Researcher: The binder covers a patch of strands and loops, rich in aromatic side chains, on phosphoribosylglycinamide formyltransferase from an Acidobacteriota bacterium, possibly just one domain of it.

The target sequence is: MSKLQKSEEREERVLAKLREICLALPGAREVRTWGHPTFQAGKKSFAVLEQYNGHLCICFKATLALQQLLIEDPRFFKSPYIGHQGWVSLIADRRPNWKEVQRLVRESHSLVSLFKPRSRMA

The starting design, an 88-residue helical minibinder, is: MSEEEKRLERAYEEATDEELDEVVDIMFEDEGEEFANEIAELAREVANEEGNKDAAAHILGHAYAIGKHHGSEKIAQKIVEALKEVES

A model of the two together, with the target as the first chain:
């Protein structure tokens, strides 16, 4: 089994767990953005699974205060280009702590569900 | 690297959080060519306000960085073309 096949299998296992967590949340649906599995509540994204700099990453939104706390732990980093909104990336190359992921993803879903989507057509 | 690309990199560094928020919304709604087209339209709208050509460049700079992040030289170059149009 090639290194590419092993990497794809790991991503599939992580995605399956992430789906279980995300799709249990009110109004959640899965889409793809830029080829990445993305979970949305309404039109707002609250979790993404992507590859970044050779790492499999679970990305989620946090308050800026929580983001600053999380990134003191080297498993987390401020998400590139979107981190100003509180986005955080968790390195998931090894099995993540799924109870921790569930709490963080639930908080992300709550944050984006408090904001009504803006309509560009209205 | 072209002068426009250098301009875009500087513009991204100078952008405010408010200017970047709308780009992030578009990034999550559209991808590829649709992303570039929506960003170019936003930049044109912003540039039409007096004194806002810099804000348009900031928006384009962020979109340029996003295109490079996703490994899309094609998207990055479409953003370069949009900068030329906005600043012409």
């Amino acid at each position: 089994m090639s290194k590419l096949q092993k990497s794809e299998e790991r991503e599939e296992r992580v995605l399956a767990k992430l789906r279980e967590i995300c799709l249990a949340l009110p109004g959640a649906r899965e889409v793809r953005t830029w080829g990445h599995p993305t979970f949305q509540a309404g039109k707002k994204s609250f979790a993404v699974l992507e590859q970044y700099n050779g790492h499999l990453c679970i990305c989620f939104k946090a308050t800026l205060a929580l983001q600053q706390l999380l990134i003191e732990d080297p498993r987390f980093f401020k998400s590139p280009y979107i981190g100003h909104q509180g986005w955080v990336s968790l390195i998931a190359d090894r099995r993540p702590n799924w109870k921790e992921v569930q709490r963080l993803v639930r908080e992300s879903h709550s944050l984006v569900s408090l904001f009504k989507p803006r309509s560009r057509m209205a | 690297m072209s002068e426009e690309e250098k301009r875009l990199e500087r513009a991204y560094e100078e952008a405010t959080d408010e200017e970047l928020d709308e780009v992030v919304d578009i990034m999550f709604e559209d991808e590829g060519e649709e992303f570039a087209n929506e960003i170019a339209e936003l930049a044109r709208e912003v540039a039409n306000e007096e004194g806002n050509k810099d804000a348009a460049a900031h928006i384009l700079g962020h979109a340029y960085a996003i295109g490079k992040h996703h490994g899309s030289e094609k998207i990055a170059q479409k953003i370069v073309e949009a900068l030329k149009e906005v600043e012409s």

Modeller: All structures and outcomes here are computed, and none is measured. Binder helix 2 runs along target I82, H84, Q85 and W87, the following loop meets target W34, and helix 4 faces target Y81. Each trial is compared with the parent sequence, the best design so far.

Researcher: The first trial is F28L/E31S. Binder F28 rests against target S45, I82 and W87, while E31 touches target W34 and hydrogen-bonds to its backbone. What happens?

Modeller: Predicted affinity decreases. The pose shifts, and S31 keeps both interactions. L28 gains a backbone hydrogen bond to target Q40 but retains only W87 of its old partners, so the smaller side chain may fill this site less well.

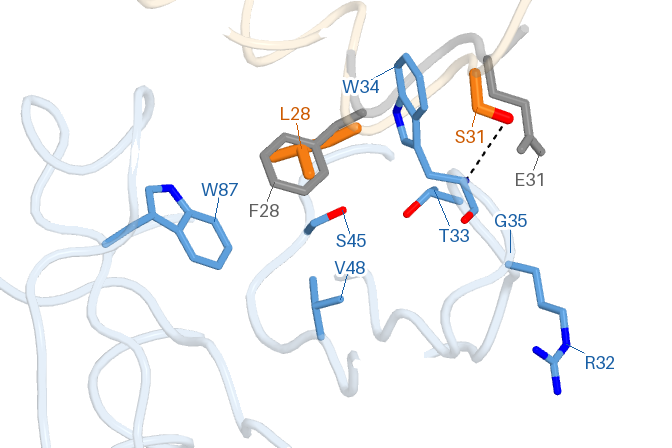
F28L/E31S near target W34, S45 and W87, with old side chains gray, new ones orange and target residues blue. In every panel, a dashed line is a polar contact in that particular model; a bond that most other predictions lack is treated as absent in the text.

Researcher: What about D21L/E22R/V24I/H69F? D21 hydrogen-bonds to target H84 and Q85, E22 has no steady partner, V24 touches target I82 and Q85, and H69 meets target Y52 and Y81.

Modeller: It ranks far lower, with no reliable pose. Leucine cannot make the aspartate's hydrogen bonds, which is one possible cause among four substitutions.

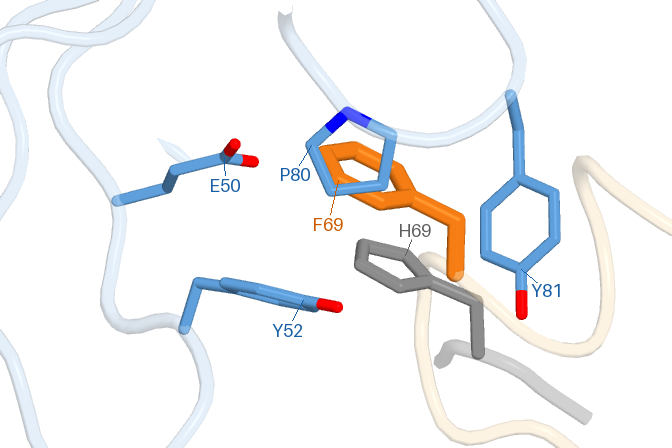
H69F beside target E50, Y52, P80 and Y81.

Researcher: Next is V24T/D30E/H70M. V24 lies against target I82 and Q85, D30 makes a backbone hydrogen bond to target W34, and H70 touches that tryptophan.

Modeller: Predicted affinity increases, making this the parent sequence. T24 keeps valine's contacts and adds a hydrogen bond to target H84, while M70 reaches both W34 and Y81. E30 only grazes W34, and binder D17 loses H84. Threonine's hydroxyl and methionine's flexibility may both help.

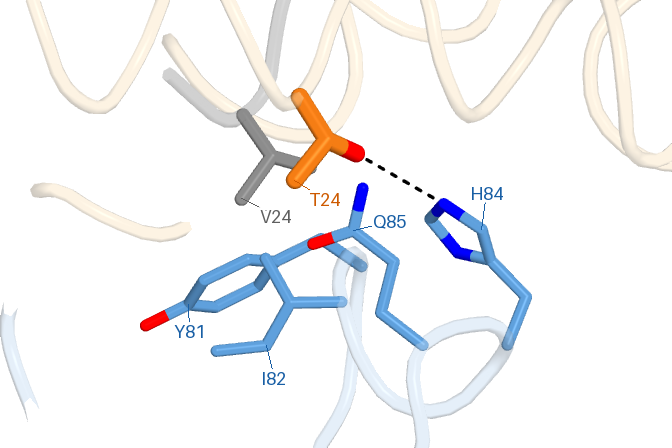
V24T among target Y81, I82, H84 and Q85.

Researcher: And R10E/H62Q? R10 has no lasting contact; H62 leans on target Y81 and hydrogen-bonds to its backbone.

Modeller: The pair is predicted to be harmful. Q62 preserves the hydrogen bond but not the packing, and E10 finds no partner. Either the missing ring or the charge reversal could matter.

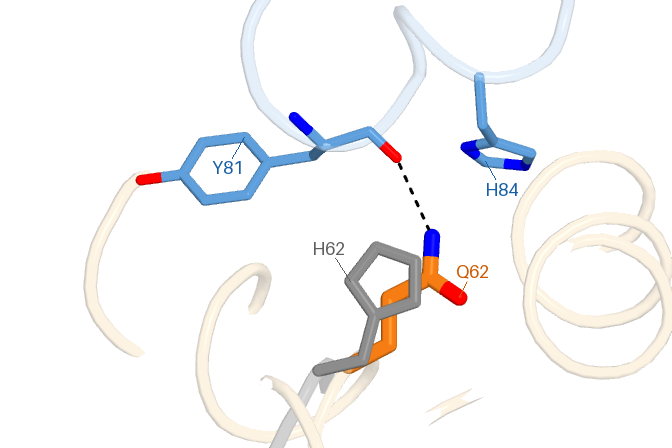
H62Q near target Y81 and H84.

Researcher: Consider D21E/D25L/F28L/H62M. D21 hydrogen-bonds to target H84 and Q85, D25 to Q85, and H62 to the Y81 backbone. F28 contacts target S45, I82 and W87.

Modeller: This is far inferior by the score, and its placement is uncertain. Two hydrogen-bonding side chains become nonpolar and a third lengthens, plausibly undoing the polar network.

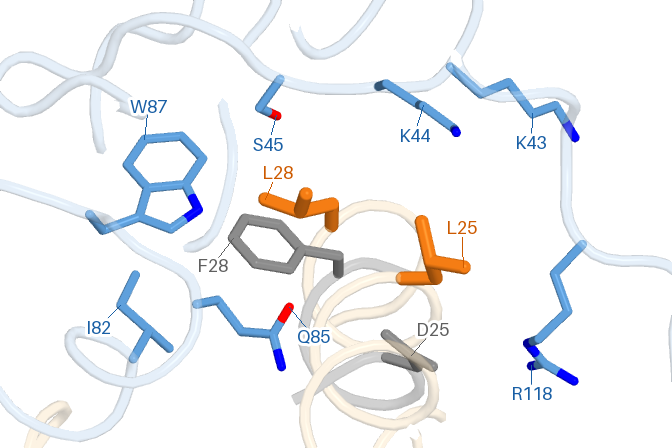
F28L/D25L near target K44, S45, Q85 and W87.

Researcher: How does E18D/D25N/A65L/H69K fare? E18 and A65 have no steady partners here, D25 hydrogen-bonds to target Q85, and H69 touches target Y52 and Y81.

Modeller: It ranks higher and is carried forward. K69 forms a salt bridge with target E50 and lies along Y52, P80 and Y81; L65 also reaches Y81. N25 keeps its bond and D18 stays free. Binder I75 replaces I66 against target W34, and E31 gains target T33. Lysine seems well matched, offering a hydrocarbon stem to the rings and a charge to the glutamate, though its share isn't isolated.

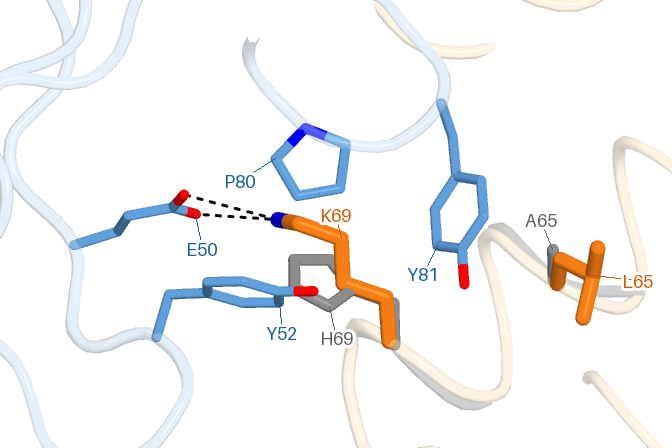
H69K/A65L facing target E50, Y52, P80 and Y81.

Researcher: Then comes T24V/H62A/L65V/K69Y. T24 hydrogen-bonds to target H84, H62 and L65 engage target Y81, and K69 pairs with target E50.

Modeller: Predicted affinity decreases sharply. V24 touches only target I82, A62 loses contact, and binder N25 loses its bond to Q85. V65 still meets Y81, while Y69 trades the salt bridge for a hydrogen bond. Weakening several polar anchors probably outweighs small gains elsewhere.

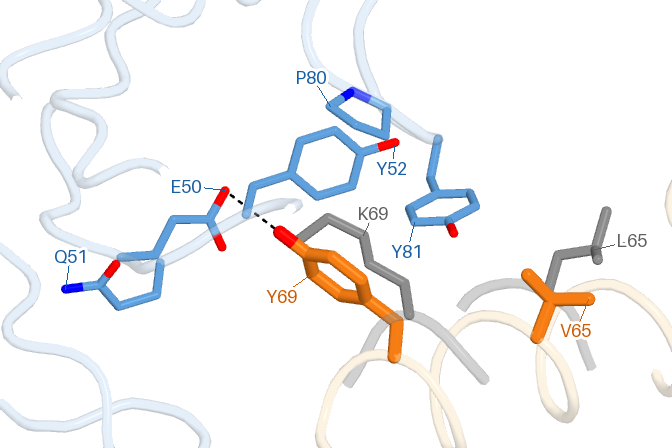
K69Y/L65V beside target E50, Y52 and Y81.

Researcher: What of E30K/Q77E? E30 only brushes target W34, and Q77 has no steady partner.

Modeller: The variant is superior by the score and becomes the parent sequence. K30 and E77 engage the target no more than their predecessors, so contacts don't explain the gain.

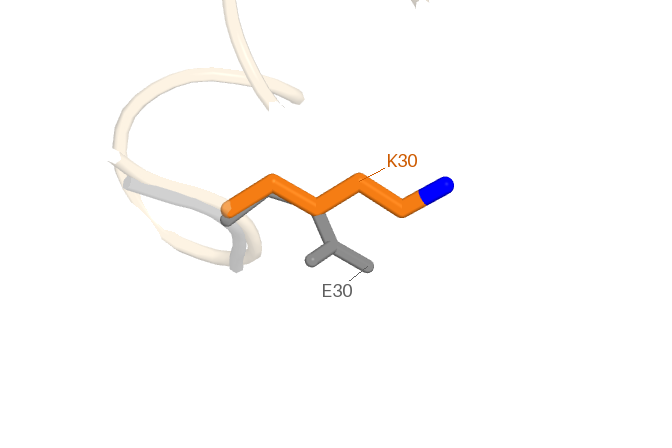
E30K, with no target residue close enough to draw.

Researcher: Take L20Q/D21L/E31I/I75W. L20 rests on target H84, D21 hydrogen-bonds to H84 and Q85, E31 bonds to the target W34 backbone, and I75 touches W34.

Modeller: It ranks much lower, without a trustworthy pose. Nonpolar residues at 21 and 31 may cost hydrogen bonds, and the new tryptophan could crowd W34.

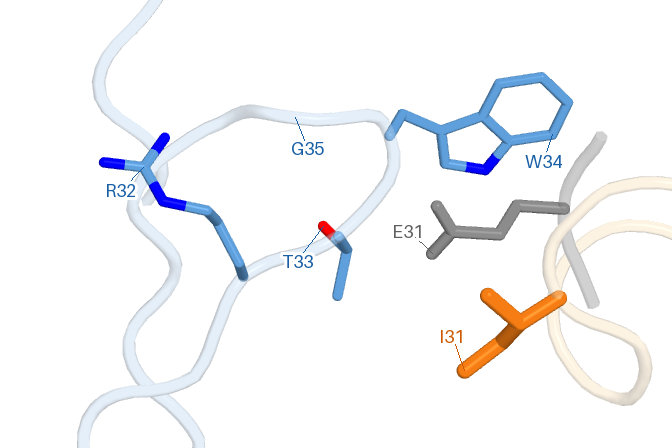
E31I near target T33 and W34, with the variant laid onto the earlier design's pose.

Researcher: And F28M/F35V/L65Y/K69W? F28 meets target S45 and W87, F35 meets target W34, L65 touches target Y81, and K69 pairs with target E50.

Modeller: These are predicted to be very harmful, and no clear binding mode emerges. Removing two rings, adding bulk around Y81 and losing the positive charge could all contribute.

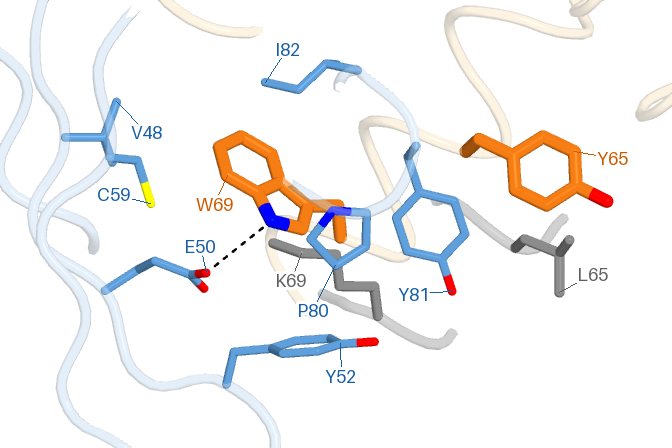
K69W/L65Y near target E50, Y52 and Y81.

Researcher: Now L20N/K30F/E31D/M70F. L20 contacts target H84, K30 grazes target W34, E31 touches target T33 and W34, and M70 touches target W34 and H36.

Modeller: Predicted affinity decreases greatly. Most contacts survive, but the shorter D31 misses T33, and binder I66 displaces I75 at W34. Fit around the tryptophan may suffer, though this hardly explains so large a drop.

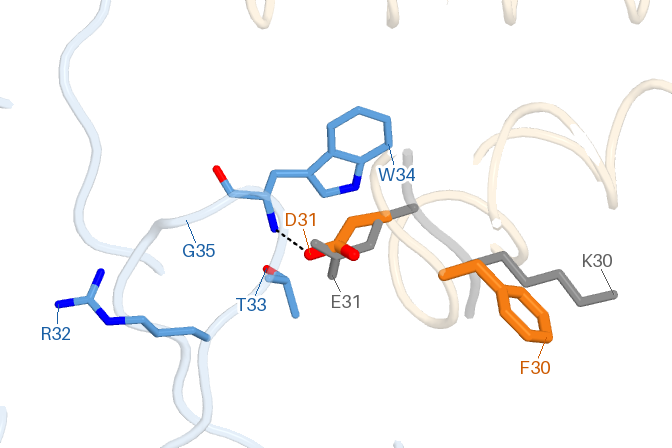
E31D/K30F beside target R32, T33, W34 and G35.

Researcher: What does Y12W/D21S/F28Y/K69Y do? Y12 lies against target Y81, D21 bonds to target H84 and Q85, F28 meets target S45 and W87, and K69 pairs with target E50.

Modeller: By the score it is greatly inferior, and the pose is unresolved. Two charged anchors disappear, so the enlarged aromatics need not be the cause.

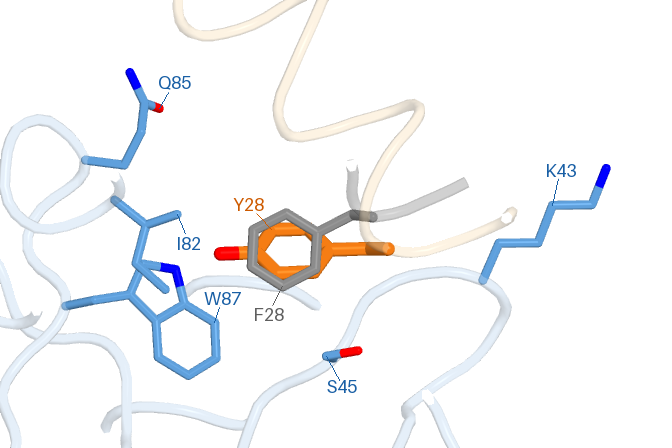
F28Y near target S45, I82, Q85 and W87.

Researcher: How about E19I/N37R/H62Q? Only H62 has a steady contact, its hydrogen bond to the target Y81 backbone.

Modeller: The design ranks far lower. Q62 keeps that bond, and I19 and R37 find no partners. Binder T24 loses target H84 and E31 loses target T33, despite small gains at D21 and K30. That suggests an indirect change in seating.

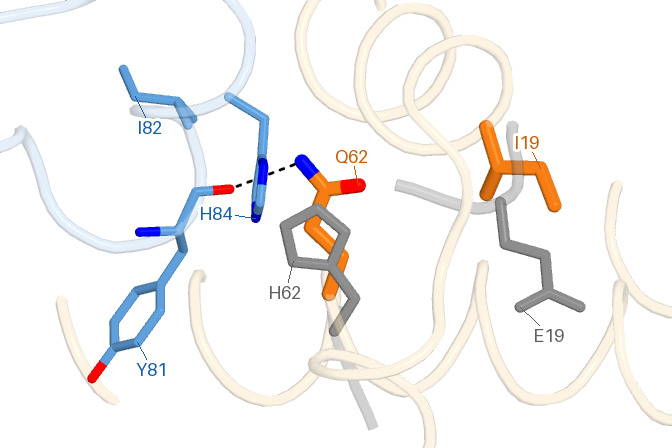
H62Q/E19I near target Y81, I82 and H84.

Researcher: Next, Y12L/L20V/L65N/K69V. Y12, L65 and K69 surround target Y81, K69 also reaches target E50, and L20 touches target H84.

Modeller: A large decrease in affinity is predicted, with no dependable pose. Smaller or more polar side chains probably leave Y81 poorly covered, and valine cannot form the salt bridge.

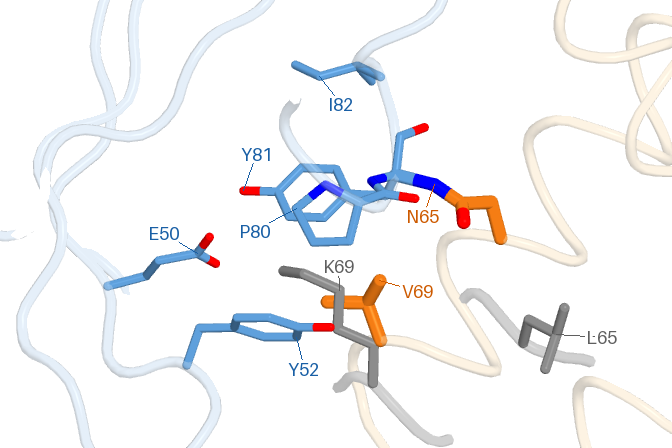
K69V/L65N beside target E50, Y52 and Y81.

Researcher: And L20Q/E31I/G32N/L65F? L20 meets target H84, E31 bonds to target W34, binder G32 grazes W34, and L65 touches target Y81.

Modeller: The set is predicted to be strongly harmful, leaving the binder's position uncertain. Replacing both glutamate and flexible glycine might distort the loop at W34, but neither is tested alone.

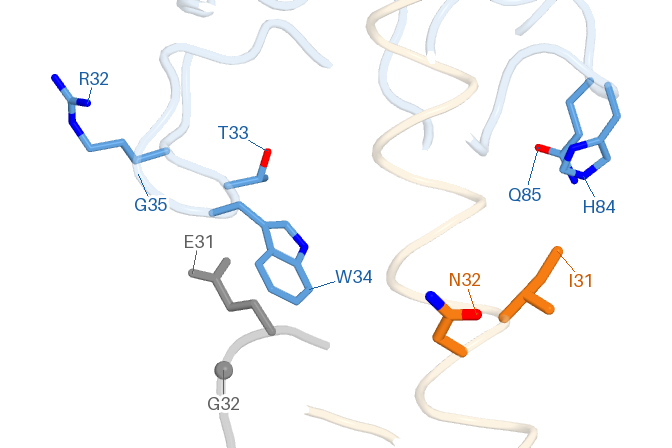
E31I/G32N near target T33 and W34, with the variant laid onto the earlier design's pose.

Researcher: What about E19I/H62Q/A82V? Binder E19 and A82 lack steady partners, while H62 bonds to the target Y81 backbone.

Modeller: It is markedly inferior by the score. I19 and V82 stay out of contact, Q62 only skims target Y81 and I82, and binder T24 loses its bond to target H84. Those two lost hydrogen bonds may contribute.

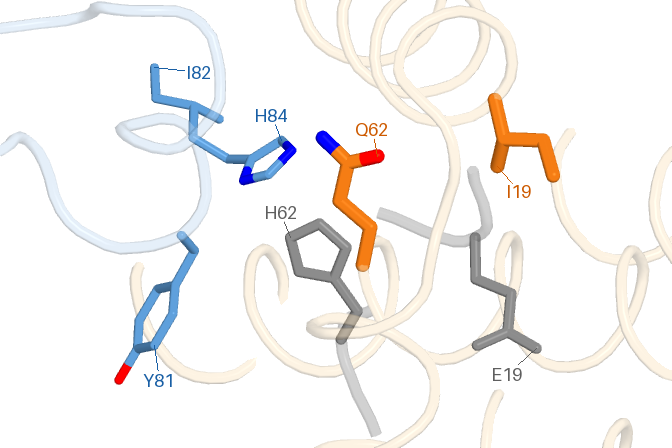
H62Q/E19I beside target Y81, I82 and H84.

Researcher: Consider L20M/D21E/F28L/K30V. L20 and D21 engage target H84, D21 also Q85, F28 meets target S45 and W87, and K30 brushes target W34.

Modeller: Predicted affinity decreases steeply, and no convincing pose forms. The mostly conservative changes suggest that helix 2 needs particular side-chain shapes as well as chemistry.

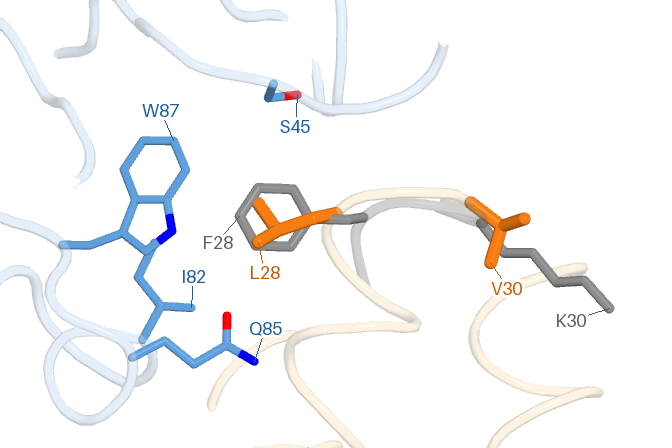
F28L/K30V near target S45, I82, Q85 and W87.

Researcher: How does E19I/K30E fare? E19 has no steady contact, and K30 scarcely reaches target W34.

Modeller: It ranks far lower and cannot be placed reliably. Contacts offer no explanation. Earlier parent sequences hold a pose with E30, while every E19I variant drops heavily, so I suspect the isoleucine.

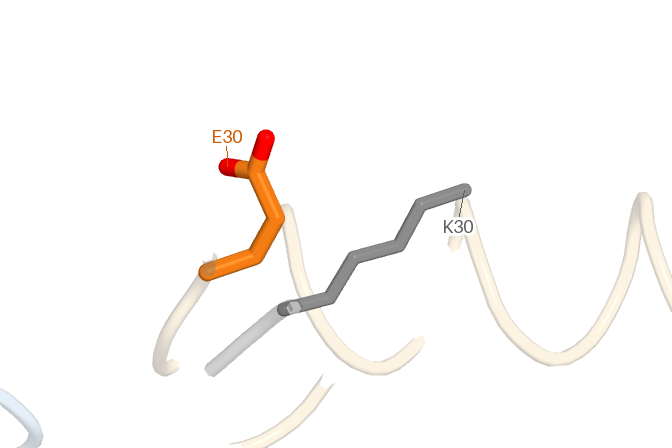
E19I/K30E shown at K30E, with no target residue close enough to draw.

Researcher: And L20S/K30I/I66V? L20 rests on target H84 and bonds to it through the backbone. K30 grazes target W34, and I66 grazes W34 and Y81.

Modeller: The combination is predicted to be very harmful, with an ill-defined pose. Serine offers H84 less surface, and valine might loosen the binder's own packing, but both are inferences.

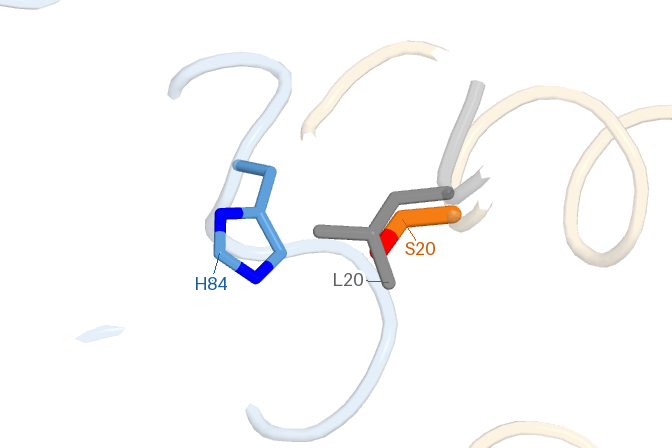
L20S beside target H84.

Researcher: Which design comes out on top?

Modeller: The one from the E30K/Q77E trial. It carries E18D/V24T/D25N/D30K/A65L/H69K/H70M/Q77E relative to the start, ranks far higher, and has a confidently predicted interface.

Its sequence is: MSEEEKRLERAYEEATDDELDEVTNIMFEKEGEEFANEIAELAREVANEEGNKDAAAHILGHAYLIGKKMGSEKIAEKIVEALKEVES

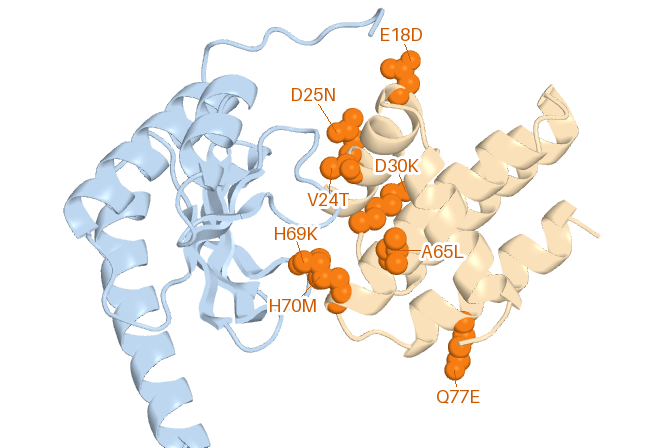
The final complex, with the target pale blue, the binder pale orange and side chains that differ from the start as orange spheres.

Researcher: What does this target want from a binder?

Modeller: The predictions favor covering its aromatic residues while satisfying nearby polar groups. Around target W34, that means hydrophobic binder M27, F35, M70 and I75, with E31 bonding to the target backbone. Target Y81 takes packing from Y12 and L65 and a backbone hydrogen bond from H62. A long, positive K69 spans the tyrosines to reach target E50. Target H84 and Q85 suit compact hydrogen-bonding D21, T24 and N25 beside L20, while aromatic F28 covers target S45 and W87.

They disfavor combinations that strip those polar anchors, replace F28, put large aromatics at 65 or 69, or introduce isoleucine at 19 despite its lack of contacts. Every trial changes several residues, so these preferences are firmer for groups of substitutions than for any single one.